# Reading a nanobody interface on a Nif11-like domain

A serine near the end of a helix sits in the middle of this binding site, flanked by alanines and isoleucines, with a lysine on either side of the patch. The target is a putative Nif11-like leader peptide domain protein from an unclassified Synechococcus, and the binder is a nanobody. All structures and binding outcomes here are computed predictions, not experimental measurements.

Target sequence: MTDSSPSNKLINFCKLLDESNDLQSQIKQATTPKQIIAIAASNGRKISYKELRIWSKELKAPYFPWAEKGNEWRRNFFS

Starting nanobody: QVQLQESGGGLVQAGGSLRLSCAKSGRGFSTYVMGWFRQAPGKEREFVAAIIWSSGTANYADSVKGRFTILRDKGMNTAYLQMNSLEPEDTAVYYCAALLISDSTDEFEEFWGQGTQVTVSS

Residues are numbered sequentially along each chain, without an antibody numbering scheme. That central serine is the target's S42. Each step makes substitutions in the nanobody and compares the result with the reference, the best design so far, which is initially the starting sequence.

## Step 1

Q: What follows from Y to E at position 32 together with A to S at position 50?

A: The pair ranks far worse and is dropped. In the reference, Y32 of CDR1 lies against the target's K34, and A50 of CDR2 against the target's S42. The variant has no reliable docked structure. Losing an aromatic ring or crowding the serine could each be responsible.

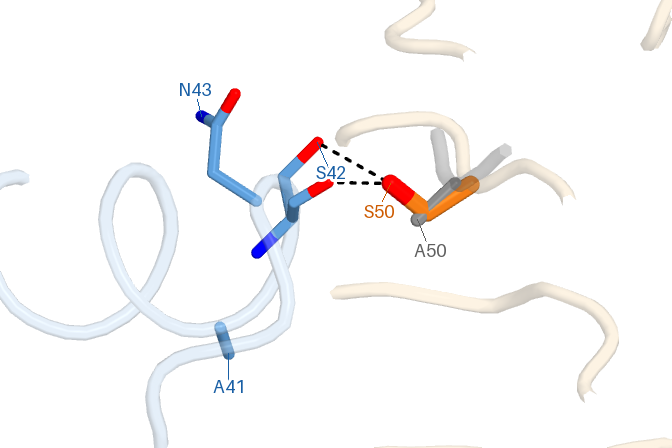
A to S at position 50 beside target A41, S42 and N43, with the old side chain gray, the new one orange and target residues blue. Each close-up shows one of several predicted models, with close polar atoms joined by dashes; the discussion ignores those that don't recur across predictions.

## Step 2

Q: How does CDR3 respond to D to E at position 106 and E to S at position 110?

A: The ranking is essentially unchanged, so the reference stays. E106 keeps the salt bridge that D106 makes with the target's K34, while S110 hydrogen-bonds to the target's K46, which E110 rests against. Both lysines still have a polar partner, which may explain the tie.

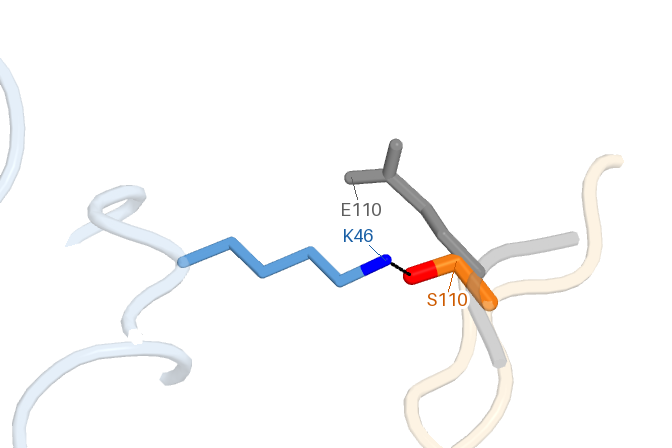
E to S at position 110, with target K46.

## Step 3

Q: What about I to W at position 52 with E to R at position 110?

A: The calculation strongly disfavors this pair, and neither is kept. I52 of CDR2 normally nestles against the target's A38, I39 and S42, and E110 meets the target's K46. No dependable pose emerges. Tryptophan may be too bulky, and arginine may repel the lysine, but the effects cannot be separated.

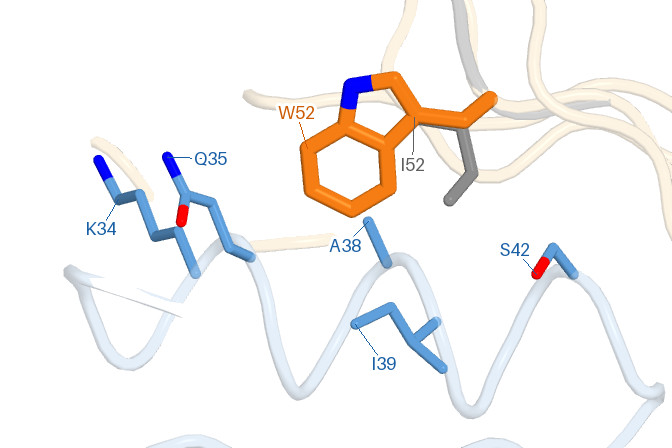
I to W at position 52, overlaid on the earlier design's pose, near target A38, I39 and S42.

## Step 4

Q: What does N to Y at position 59 do?

A: It is expected to give a much weaker binder and is set aside. N59 of CDR2 hydrogen-bonds to the target's S42 and lies against that residue and its neighbor N43. With tyrosine, the placement becomes uncertain. A long aromatic side chain probably cannot reproduce the amide's short-range bond.

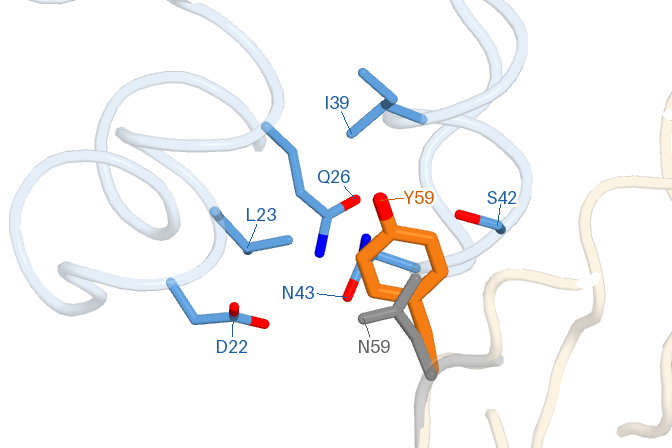
N to Y at position 59, overlaid on the earlier design's pose, near target Q26, S42 and N43.

## Step 5

Q: How does I to N at position 52 fare?

A: This variant ranks far below the reference, which stands. The isoleucine's contacts with the target's A38, I39 and S42 give way to an unresolved complex. Asparagine is similar in size but polar, so it likely makes a poor cover for this largely nonpolar patch.

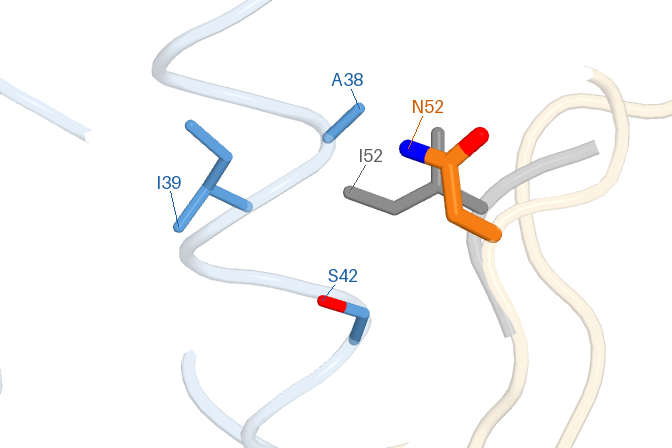
I to N at position 52, with target A38, I39 and S42.

## Step 6

Q: What comes of T to A at position 57 plus N to H at position 59?

A: A much weaker binder is predicted, and both are discarded. T57 of CDR2 only grazes the target's Q26, whereas N59 supplies the hydrogen bond to the target's S42. The variant cannot be placed with confidence. Given step 4, histidine is the likelier cause, though it is not tested alone.

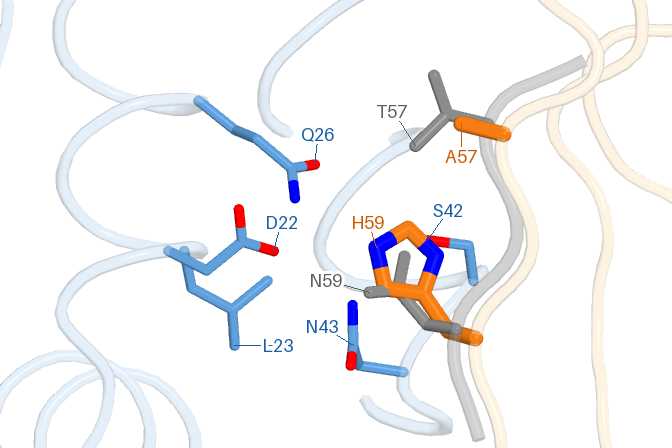
N to H at position 59 and T to A at position 57, near target Q26, S42 and N43.

## Step 7

Q: And I to Y at position 52?

A: Tyrosine is heavily disfavored by the calculation, so isoleucine stays. No trustworthy arrangement replaces the original fit against the target's A38, I39 and S42. Tyrosine offers plenty of nonpolar surface, which suggests that shape matters here as well as hydrophobicity.

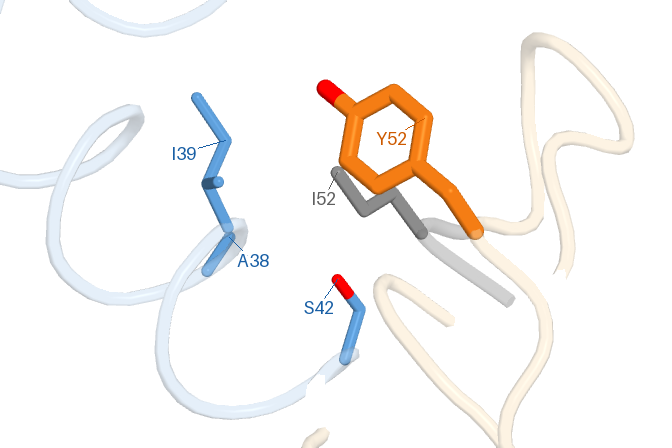
I to Y at position 52, with target A38, I39 and S42.

## Step 8

Q: What is the effect of V to A at position 33?

A: The design ranks much worse, and valine is retained. V33 of CDR1 presses against the target's A38, A41 and S42, and the alanine variant finds no convincing pose. These target side chains are short, so the nanobody probably needs valine's extra methyl groups to reach them.

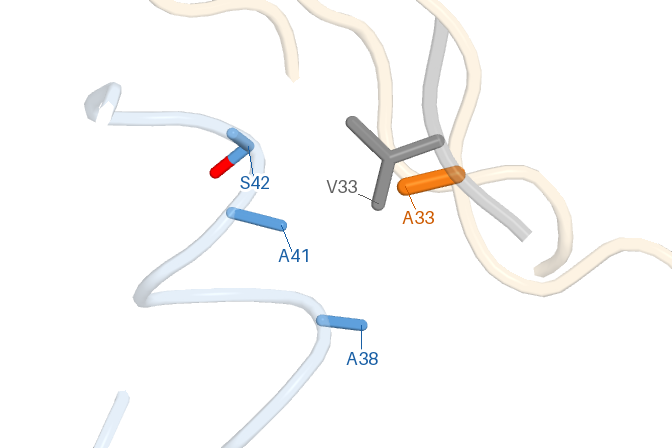
V to A at position 33, with target A38, A41 and S42.

## Step 9

Q: How does Y to W at position 32 compare?

A: It ranks better and becomes the reference. Y32 leans on the target's K34, and W32 keeps that contact while also reaching the target's Q35. The broader ring plausibly covers more of the hydrocarbon stems of these long polar side chains.

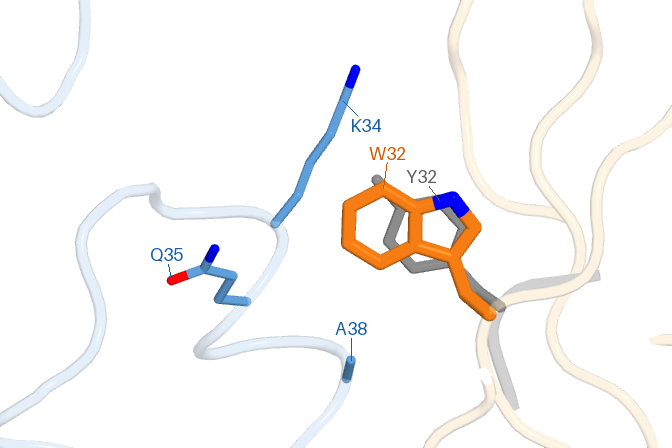
Y to W at position 32, with target K34, Q35 and A38.

## Step 10

Q: What happens with W to H at position 32 and L to P at position 99?

A: The calculation disfavors the pair by a wide margin, and the reference holds. W32 covers the target's K34 and Q35, while L99 of CDR3 just brushes the target's I37 and A41. The variant's docking is unreliable. Histidine offers less surface, and proline may distort the base of the loop, so either could be at fault.

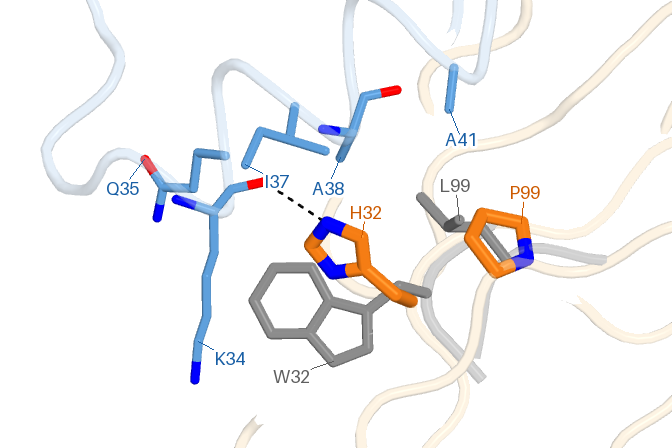
W to H at position 32 and L to P at position 99, near target K34, Q35, I37 and A41.

## Step 11

Q: What results from W to E at position 32 combined with D to E at position 106?

A: The variant is expected to be a weaker binder and is not adopted. E32 makes no lasting contact where W32 meets the target's K34 and Q35, and the salt bridge from position 106 to that lysine fades to a glancing touch. E106 keeps its bridge in step 2, so losing the ring is the likelier cause. Adding negative charge near a lysine does not guarantee an ion pair.

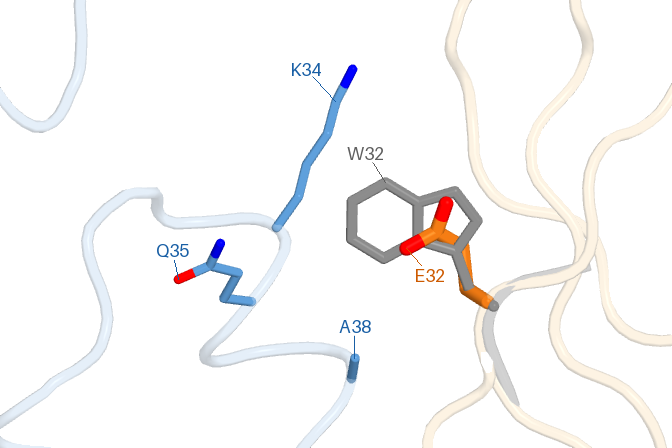
W to E at position 32, with target K34, Q35 and A38.

## Step 12

Q: How does N to Y at position 59 behave now that W32 is present?

A: It again ranks far worse and is left out. In this reference, N59 still hydrogen-bonds to the target's S42 and rests on the target's N43, and tyrosine again leaves the pose undetermined. The gain at position 32 apparently cannot offset this change.

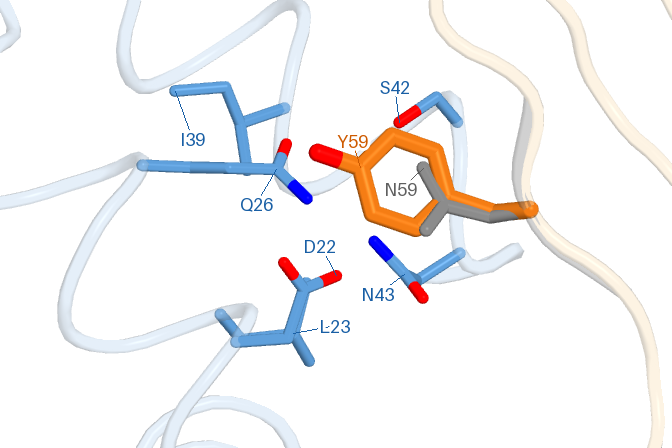
N to Y at position 59, overlaid on the earlier design's pose, near target I39, S42 and N43.

## Step 13

Q: What does I to T at position 52 bring?

A: Predicted binding is much weaker, so the reference is unchanged. I52 here sits against the target's I39 and S42, while the threonine variant has no well-defined position on the target. Threonine shares isoleucine's branching but is shorter and carries a hydroxyl, probably leaving too little nonpolar surface.

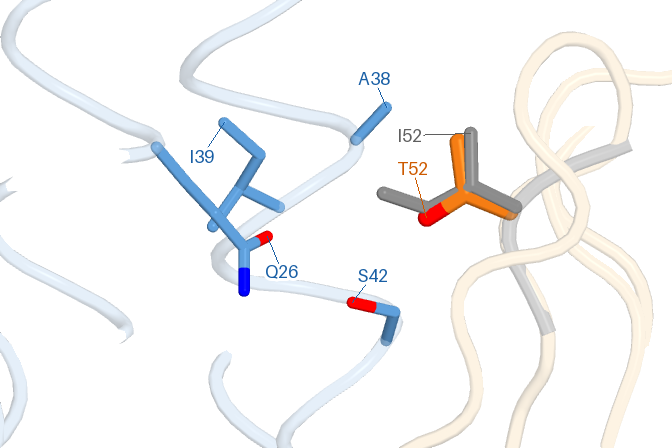
I to T at position 52, with target A38, I39 and S42.

## Step 14

Q: Where does F to R at position 108 leave the design?

A: It ranks far worse, and phenylalanine remains. F108 of CDR3 packs against the target's K34 and I37, whereas R108 hydrogen-bonds to the backbone of the target's I47. That bond seems a poor trade for the nonpolar packing, and a positive charge near the target's lysines may add to the cost.

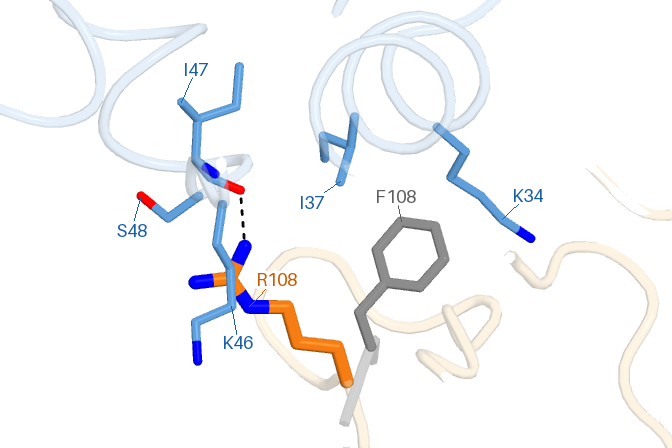
F to R at position 108, with target K34, I37, K46 and I47.

## Step 15

Q: What is the outcome of A to V at position 50 with L to E at position 99?

A: The pair is strongly disfavored by the calculation and goes no further. A50 abuts the target's S42, and L99 lightly touches the target's I37 and A41. No credible complex is found. Valine may crowd the serine, or glutamate may bring a charge into nonpolar surroundings.

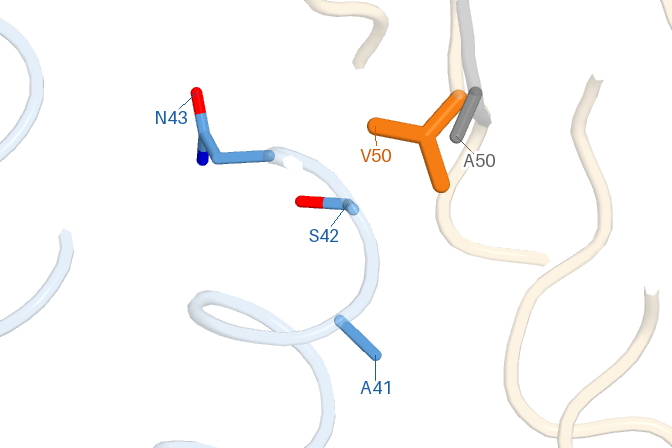
A to V at position 50, overlaid on the earlier design's pose, near target A41, S42 and N43.

## Step 16

Q: How do I to L at position 52 and I to P at position 101 fare together?

A: They rank much worse, and neither is carried forward. In the reference, I52 meets the target's I39 and S42, and I101 of CDR3 meets the target's K34. The variant lacks a reliable pose. Leucine branches differently and proline constrains the backbone, so this step cannot say whether leucine alone would be tolerated.

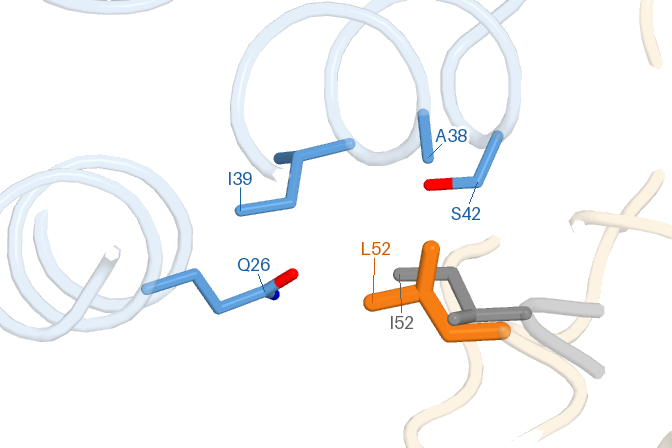
I to L at position 52, with target A38, I39 and S42.

## Step 17

Q: What follows from A to G at position 50 and D to G at position 103?

A: The calculation favors the pair, which becomes the reference. G50 only skims the target's S42, where A50 presses on it, and position 103 of CDR3 has no lasting target contact before or after. The contacts do not explain the gain. Extra room for the serine or a more flexible loop might contribute, but neither substitution is isolated.

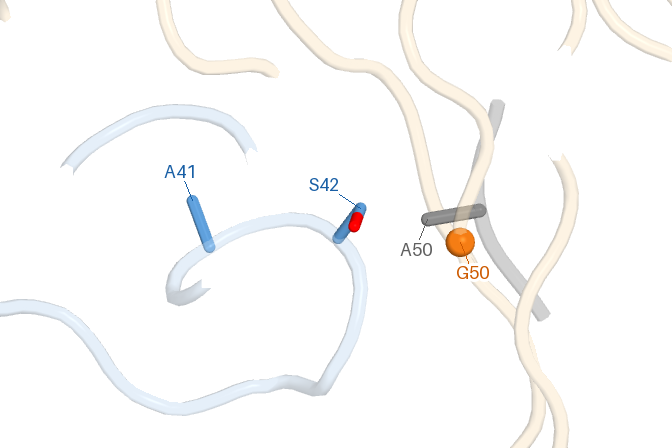
A to G at position 50, with target A41 and S42.

## What does this target want from a binder?

The best design comes from step 17 and carries Y to W at position 32, A to G at position 50 and D to G at position 103. It ranks far better than the start, with moderate confidence in its predicted interface.

Final nanobody: QVQLQESGGGLVQAGGSLRLSCAKSGRGFSTWVMGWFRQAPGKEREFVAGIIWSSGTANYADSVKGRFTILRDKGMNTAYLQMNSLEPEDTAVYYCAALLISGSTDEFEEFWGQGTQVTVSS

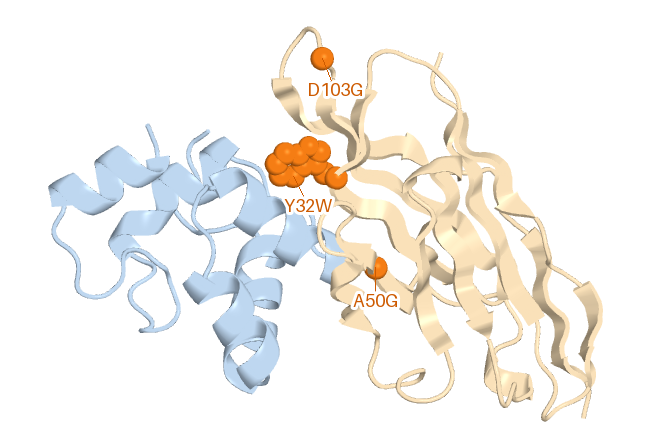
The final complex, with the target pale blue, the nanobody pale orange and side chains that differ from the start as orange spheres.

The predictions favor a close fit around the target's A38, I39, A41 and S42. The nanobody supplies branched nonpolar side chains at V33 and I52, and a short amide at N59 that hydrogen-bonds to the serine. Position 50 appears to suit a very small residue, though it only changes alongside other positions. The framework's F47 covers target residues S42 to G44, and its F37 also meets G44, but neither is varied.

At the target's K34, the predictions favor packing as well as charge pairing. The nanobody's W32, I101 and F108 lie against this lysine, F108 also covers the target's I37, and D106 forms a salt bridge. The nanobody's E110 pairs with the target's K46 in the final model, although serine there is tolerated alongside E106.

The clearest things to avoid in the nanobody, according to the calculation, are alanine at position 33, asparagine, threonine or tyrosine at 52, tyrosine at 59 and arginine at 108. Prolines in CDR3, glutamate or histidine at 32, and anything larger than alanine at 50 are also suspect, though that evidence comes only from paired substitutions.